# Designing a minibinder for a DUF1566 domain-containing protein

The target is a DUF1566 domain-containing protein from Pseudomonadota.

Target sequence: MQIGEIRETLIVARRHWNDTGVDMVAGGSYHIVNTGSWWDLFIRTDADGYDSVLSQRLFETQRRVPQAKWFAAIGTIGENDTTAFVIGRELRWSASESGRLFAYANDVYGFYFNNFGRITMRIERIR

Starting binder: MREERLEELEAIIAEFRRRLRRHPRAREEYEEENPDEEEAEDWDEAQERATEAFDEAVERYLERILAQ

All structures and changes in binding described here are predictions, not measurements.

## 1. R19K/Y61Q

What does R19K/Y61Q do to the starting binder? Predicted affinity holds about level, so neither substitution is kept. In helix 1, K19 retains arginine's contact with target F42 and hydrogen bond to target S55, but loses target V53. In helix 2, Q61 lies against target L58 as tyrosine did, suggesting that a ring is unnecessary there.

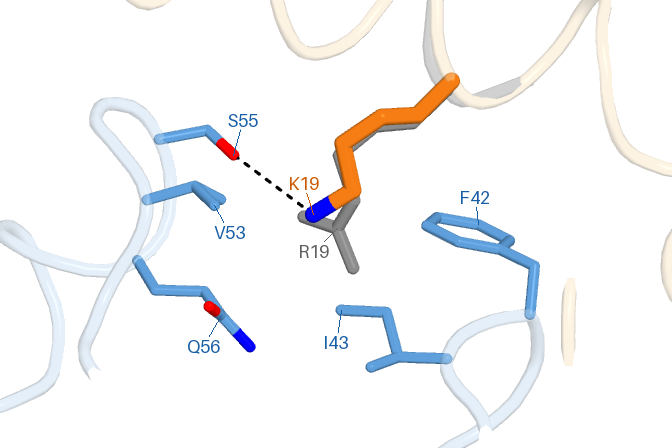
R19K near target F42, V53 and S55, with the old side chain gray, the new one orange and target residues blue. These views use one predicted model apiece and draw its polar contacts as dashes; the description keeps to bonds found in a majority of the models.

## 2. F16Q/E39L

How does F16Q/E39L fare? Predicted affinity falls. Binder F16 in helix 1 originally touches target S55, and binder E39 in helix 2 touches target F116. The variant cannot be placed reliably, so the cost could come from losing the ring, the charge or both.

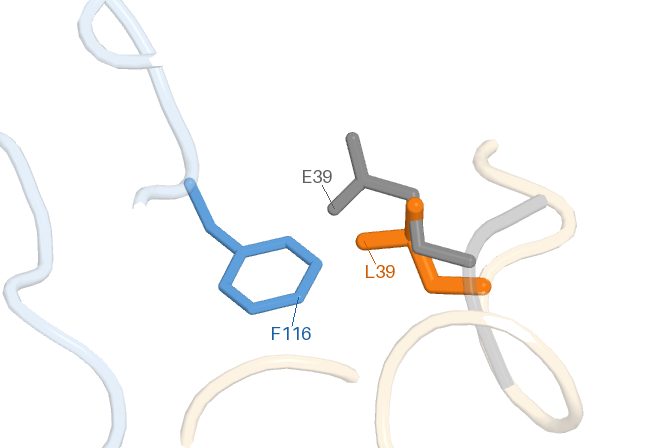
E39L beside target F116.

## 3. I12R/E29L

What follows from I12R/E29L, both in helix 1? Predicted affinity drops sharply, leaving no trustworthy model of the complex. Binder I12 had nestled against target L54, S55 and L58, and binder E29 against target W39. A charged arginine plausibly suits that leucine patch poorly, though E29L may contribute.

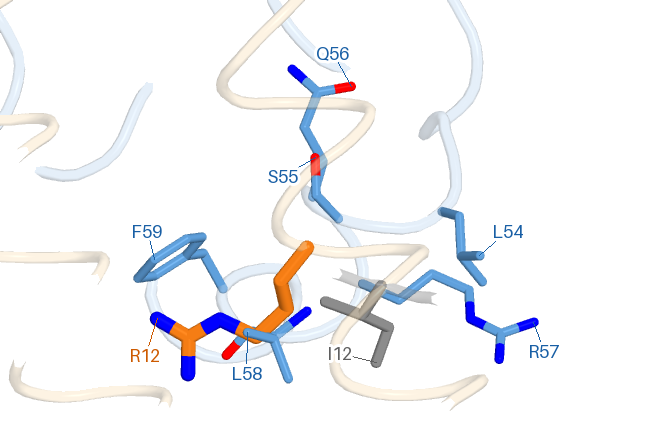
I12R, overlaid on the earlier design's pose, near target L54, S55 and L58.

## 4. E37D/Y61R

Does E37D/Y61R make a difference? Predicted affinity rises, making this the best design so far, and both substitutions carry forward. In the binder's loop, the shorter D37 keeps the salt bridge to target R118, while binder R61 only grazes target L58. Binder Y30 and E39 gain hydrogen bonds to the backbone of target G117. The region around the loop may fit better, but neither substitution can be credited alone.

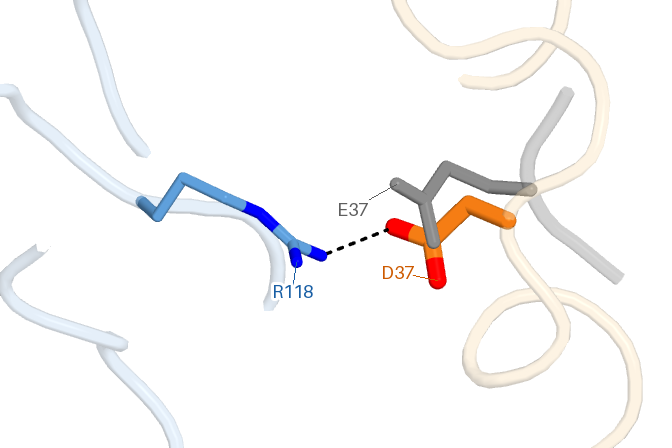
E37D beside target R118.

## 5. R49S/F54Y

What if helix 2 takes R49S/F54Y? Predicted affinity falls below that of the best design so far. Binder S49 still touches target F113, and binder Y54 adds target F59 to its contacts with S55 and L58, while binder F16 loses target S55. These small shifts do not clearly explain the decline.

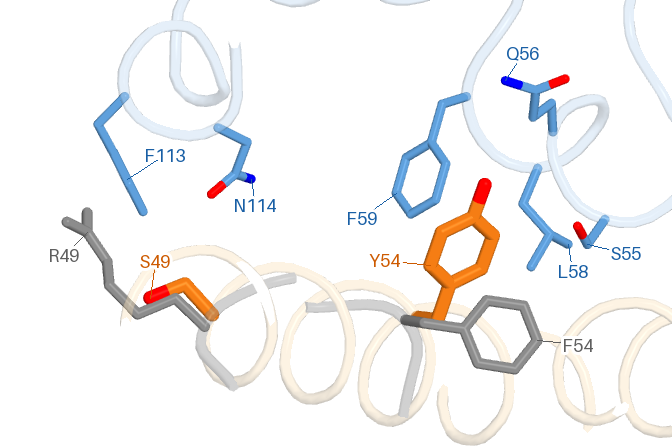
R49S/F54Y with target S55, L58, F59 and F113.

## 6. Y30H/N34L

How does the binder respond to Y30H/N34L? Its predicted affinity falls steeply, and its placement becomes uncertain. In helix 1, Y30 had rested on target W39, F116 and G117, whereas N34 in the binder's loop only brushed W39. Histidine's smaller, more polar ring may cover this aromatic patch poorly.

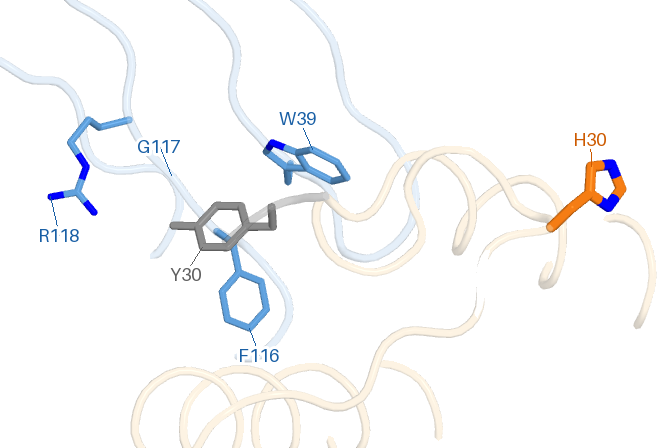
Y30H, overlaid on the earlier design's pose, near target W39, F116 and G117.

## 7. E15K/Y30N

And what about E15K/Y30N? The fall in predicted affinity is large, with no dependable structure. In helix 1, E15 had hydrogen-bonded to the backbone and side chain of target S55. Lysine cannot accept hydrogen bonds as glutamate does, and asparagine removes the ring at binder position 30, so either could be responsible.

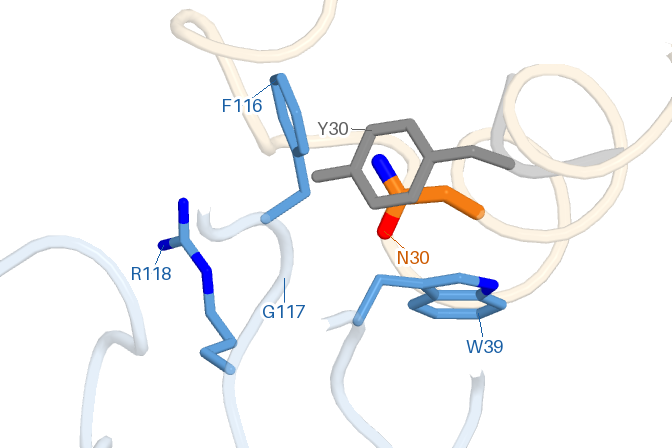
Y30N near target W39, F116 and G117.

## 8. L20D/A26G

Where does L20D/A26G in helix 1 lead? Predicted affinity goes down. Both original residues lean on target F42, but binder D20 has no lasting target contact and binder G26 merely skims target W39 and F42. Reduced nonpolar cover for F42 is a likely cause, and glycine may also loosen the helix.

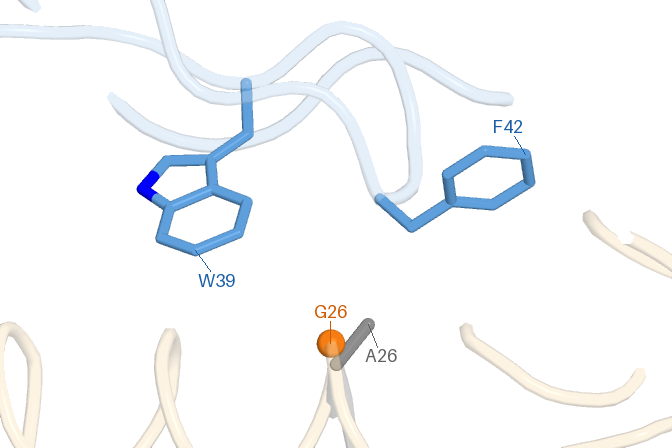
A26G beside target W39 and F42.

## 9. E15Y/A57I

What comes of E15Y/A57I? Predicted affinity plunges, and no reliable binding arrangement emerges. Tyrosine removes the carboxylate that bonded to target S55. In helix 2, isoleucine adds branched bulk where A57 met target L58 and F59, possibly crowding them.

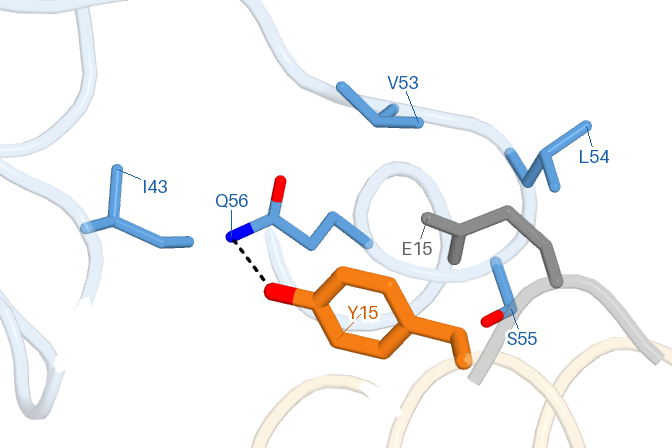
E15Y near target V53, L54 and S55.

## 10. A11L/N34F

Does A11L/N34F shift the balance? Predicted affinity is essentially unchanged, and the variant is set aside. In helix 1, L11 hardly reaches target L54, like the alanine before it. Binder F34 gains contact with target G117 and R118, but added contact need not bring a net benefit.

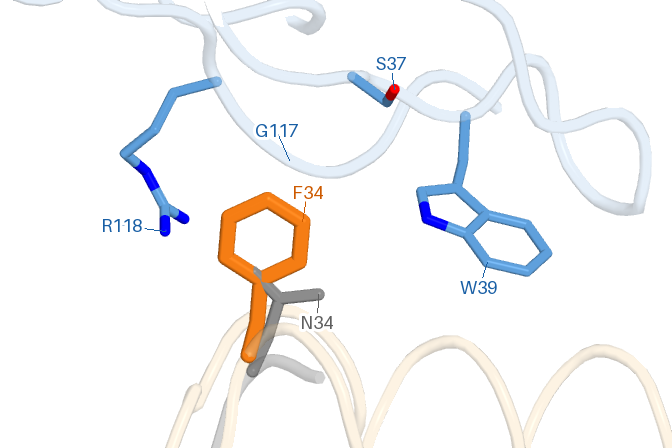
N34F near target W39, G117 and R118.

## 11. Y30F/Q47L

What happens with Y30F/Q47L? Predicted affinity rises, and both substitutions join the best design so far. Binder F30 still covers target W39, F116 and G117 without tyrosine's hydrogen bond. Alongside the histidine and asparagine variants, this suggests the six-membered ring matters more than the hydroxyl. In helix 2, L47 loses target L41 but offers target F42 a nonpolar partner in place of glutamine. Either substitution could supply the gain.

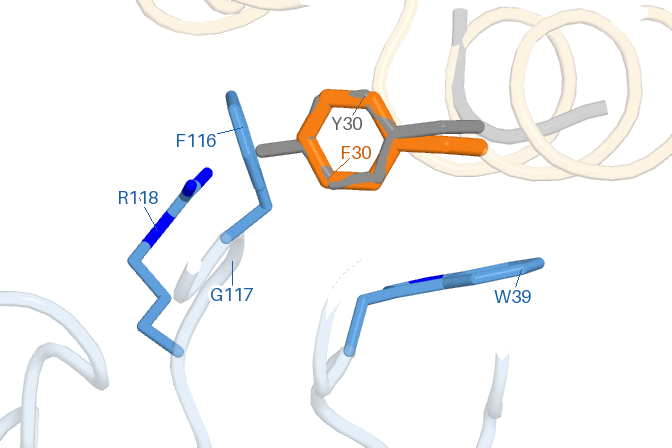
Y30F near target W39, F116 and G117.

## 12. A11V/N34W

How does A11V/N34W compare? Predicted affinity falls far below that of the best design so far, and the binder's position is unresolved. Binder A11 and N34 had only glancing contact with target L54 and W39, respectively. Since leucine and phenylalanine were tolerated earlier, valine's poorer fit to helices or tryptophan's greater bulk may matter, but the contacts cannot say.

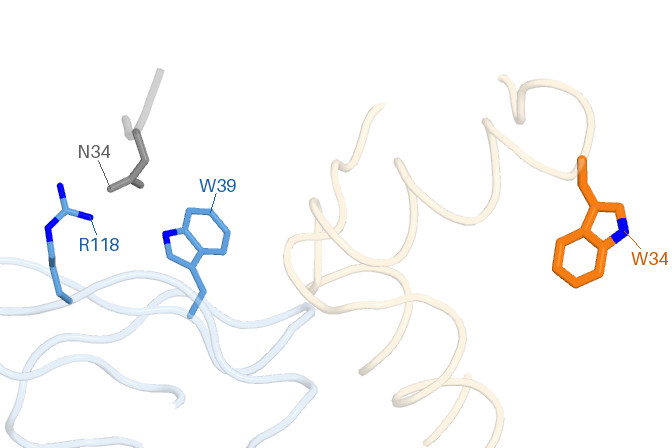
N34W, overlaid on the earlier design's pose, near target W39 and R118.

## 13. A46R/R49Q

What does A46R/R49Q in helix 2 bring? It lowers predicted affinity greatly. Binder R46 keeps alanine's contacts with target F113, N114 and F116, but puts a positive charge near target R14. Binder Q49 still touches target F113. Repulsion is a reasonable explanation, although both variants that replace R49 lose ground, so that arginine may matter too.

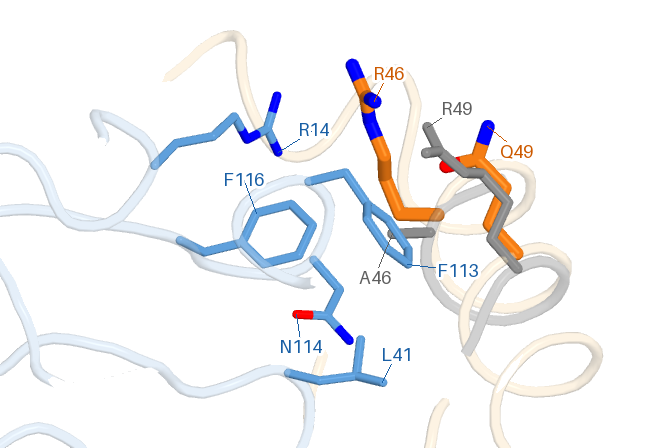
A46R/R49Q with target R14, F113, N114 and F116.

## 14. L20W/L47Y

How does L20W/L47Y play out? Predicted affinity declines. Binder W20 lies against target L41 and F42, where leucine now only grazes F42, and binder Y47 stays on F42. However, binder R19 loses that same target residue and binder F54 loses target S55, so the larger rings may displace their neighbours.

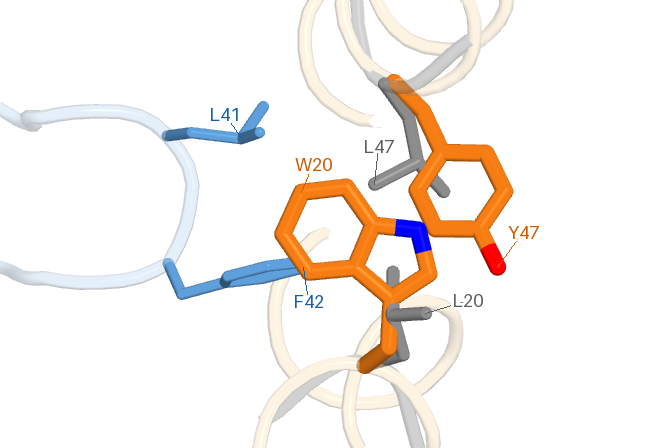
L20W/L47Y beside target L41 and F42.

## 15. N34P/A57Q

What is the effect of N34P/A57Q? Predicted affinity falls heavily, and the complex cannot be modelled with confidence. Proline may restrict the binder's loop near target W39. Glutamine puts a longer, polar side chain where alanine met target L58 and F59. Both variants replacing binder A57 fare badly, hinting at limited room.

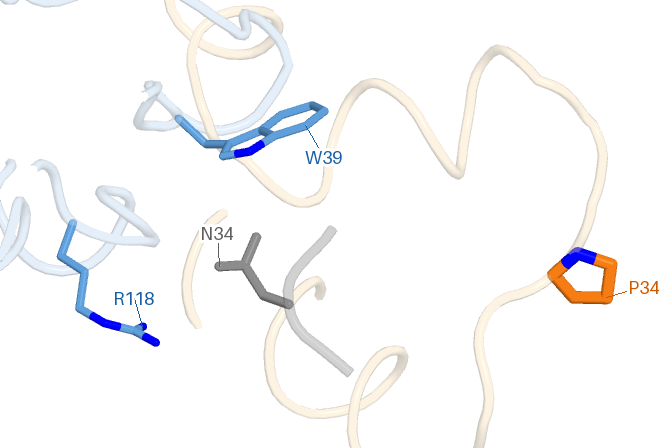
N34P, overlaid on the earlier design's pose, near target W39 and R118.

## 16. E15D/H23V

What if helix 1 takes E15D/H23V? Predicted affinity climbs, and this variant becomes the best design so far. Binder D15 keeps the hydrogen bonds to target S55 and adds one to the backbone of target L54. Binder V23 replaces histidine against target F42, and binder E8 regains a salt bridge to target R57. The shorter acid may fit the backbone better, and valine may suit the nonpolar ring, but their contributions cannot be separated.

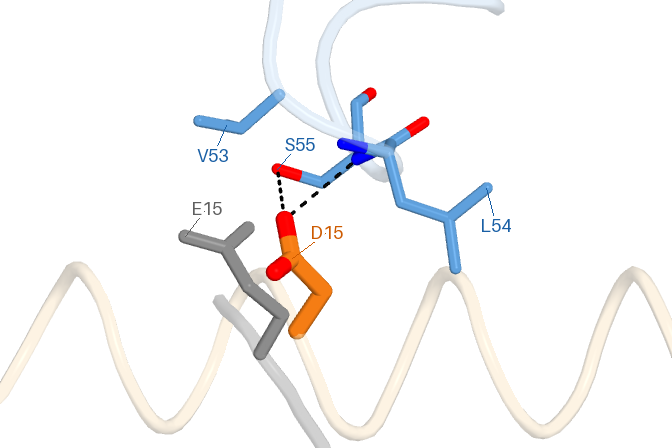
E15D near target V53, L54 and S55.

## 17. W43F/A53L

How does W43F/A53L in helix 2 turn out? A large fall in predicted affinity results. Binder F43 keeps target L41 and F116 but, unlike tryptophan, misses target W39. Binder L53 spreads from target F111 onto F113. In helix 1, E8 loses its salt bridge and D15 its hydrogen bond to target L54, suggesting that the changed sizes shift how the whole binder sits.

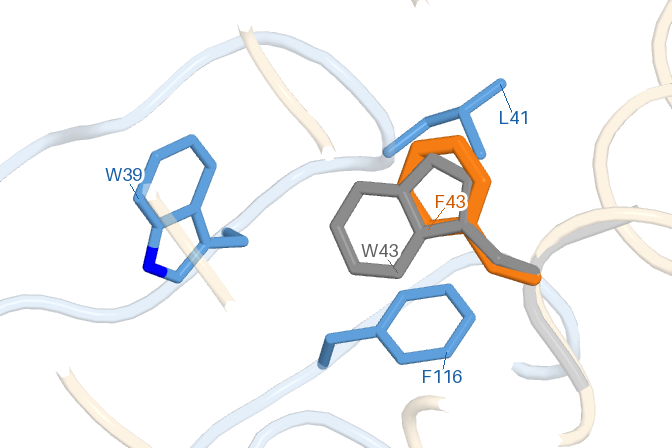
W43F near target W39, L41 and F116.

## What the predictions favor

The best design overall is variant 16, which carries E15D/H23V/Y30F/E37D/Q47L/Y61R. Its predicted affinity is far above the starting binder's, and its interface is modelled with confidence.

Final binder: MREERLEELEAIIADFRRRLRRVPRAREEFEEENPDDEEAEDWDEALERATEAFDEAVERRLERILAQ

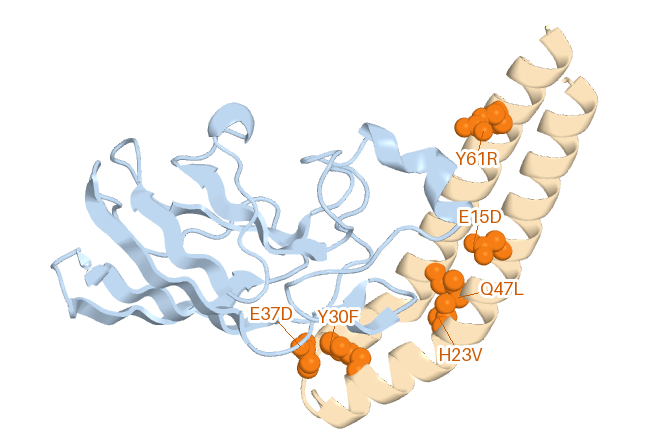
The final complex, with the target pale blue, the binder pale orange and side chains that differ from the start as orange spheres.

Because substitutions come in pairs, preferences at single positions are inferences. The predictions favor a nonpolar centre, with binder F30 and W43 against target W39 and F116, binder F16, V23 and A26 around target F42, and binder L47 on target L41. Binder I12 and F54 cover target L58, while small alanines appear to suit binder positions 46, 53 and 57.

Around this centre they favor acids: binder D15 hydrogen-bonds to target L54 and S55, and binder E8, E33, D37 and D42 pair with target R57, R44, R118 and R14, respectively. Binder R49 is best retained beside target F113, whereas position 61 is permissive.

On the binder, the predictions argue against positive charge at 12, 15 or 46, small polar replacements at 30, a smaller ring at 43, and extra bulk at 53, 57 or the pair 20 and 47.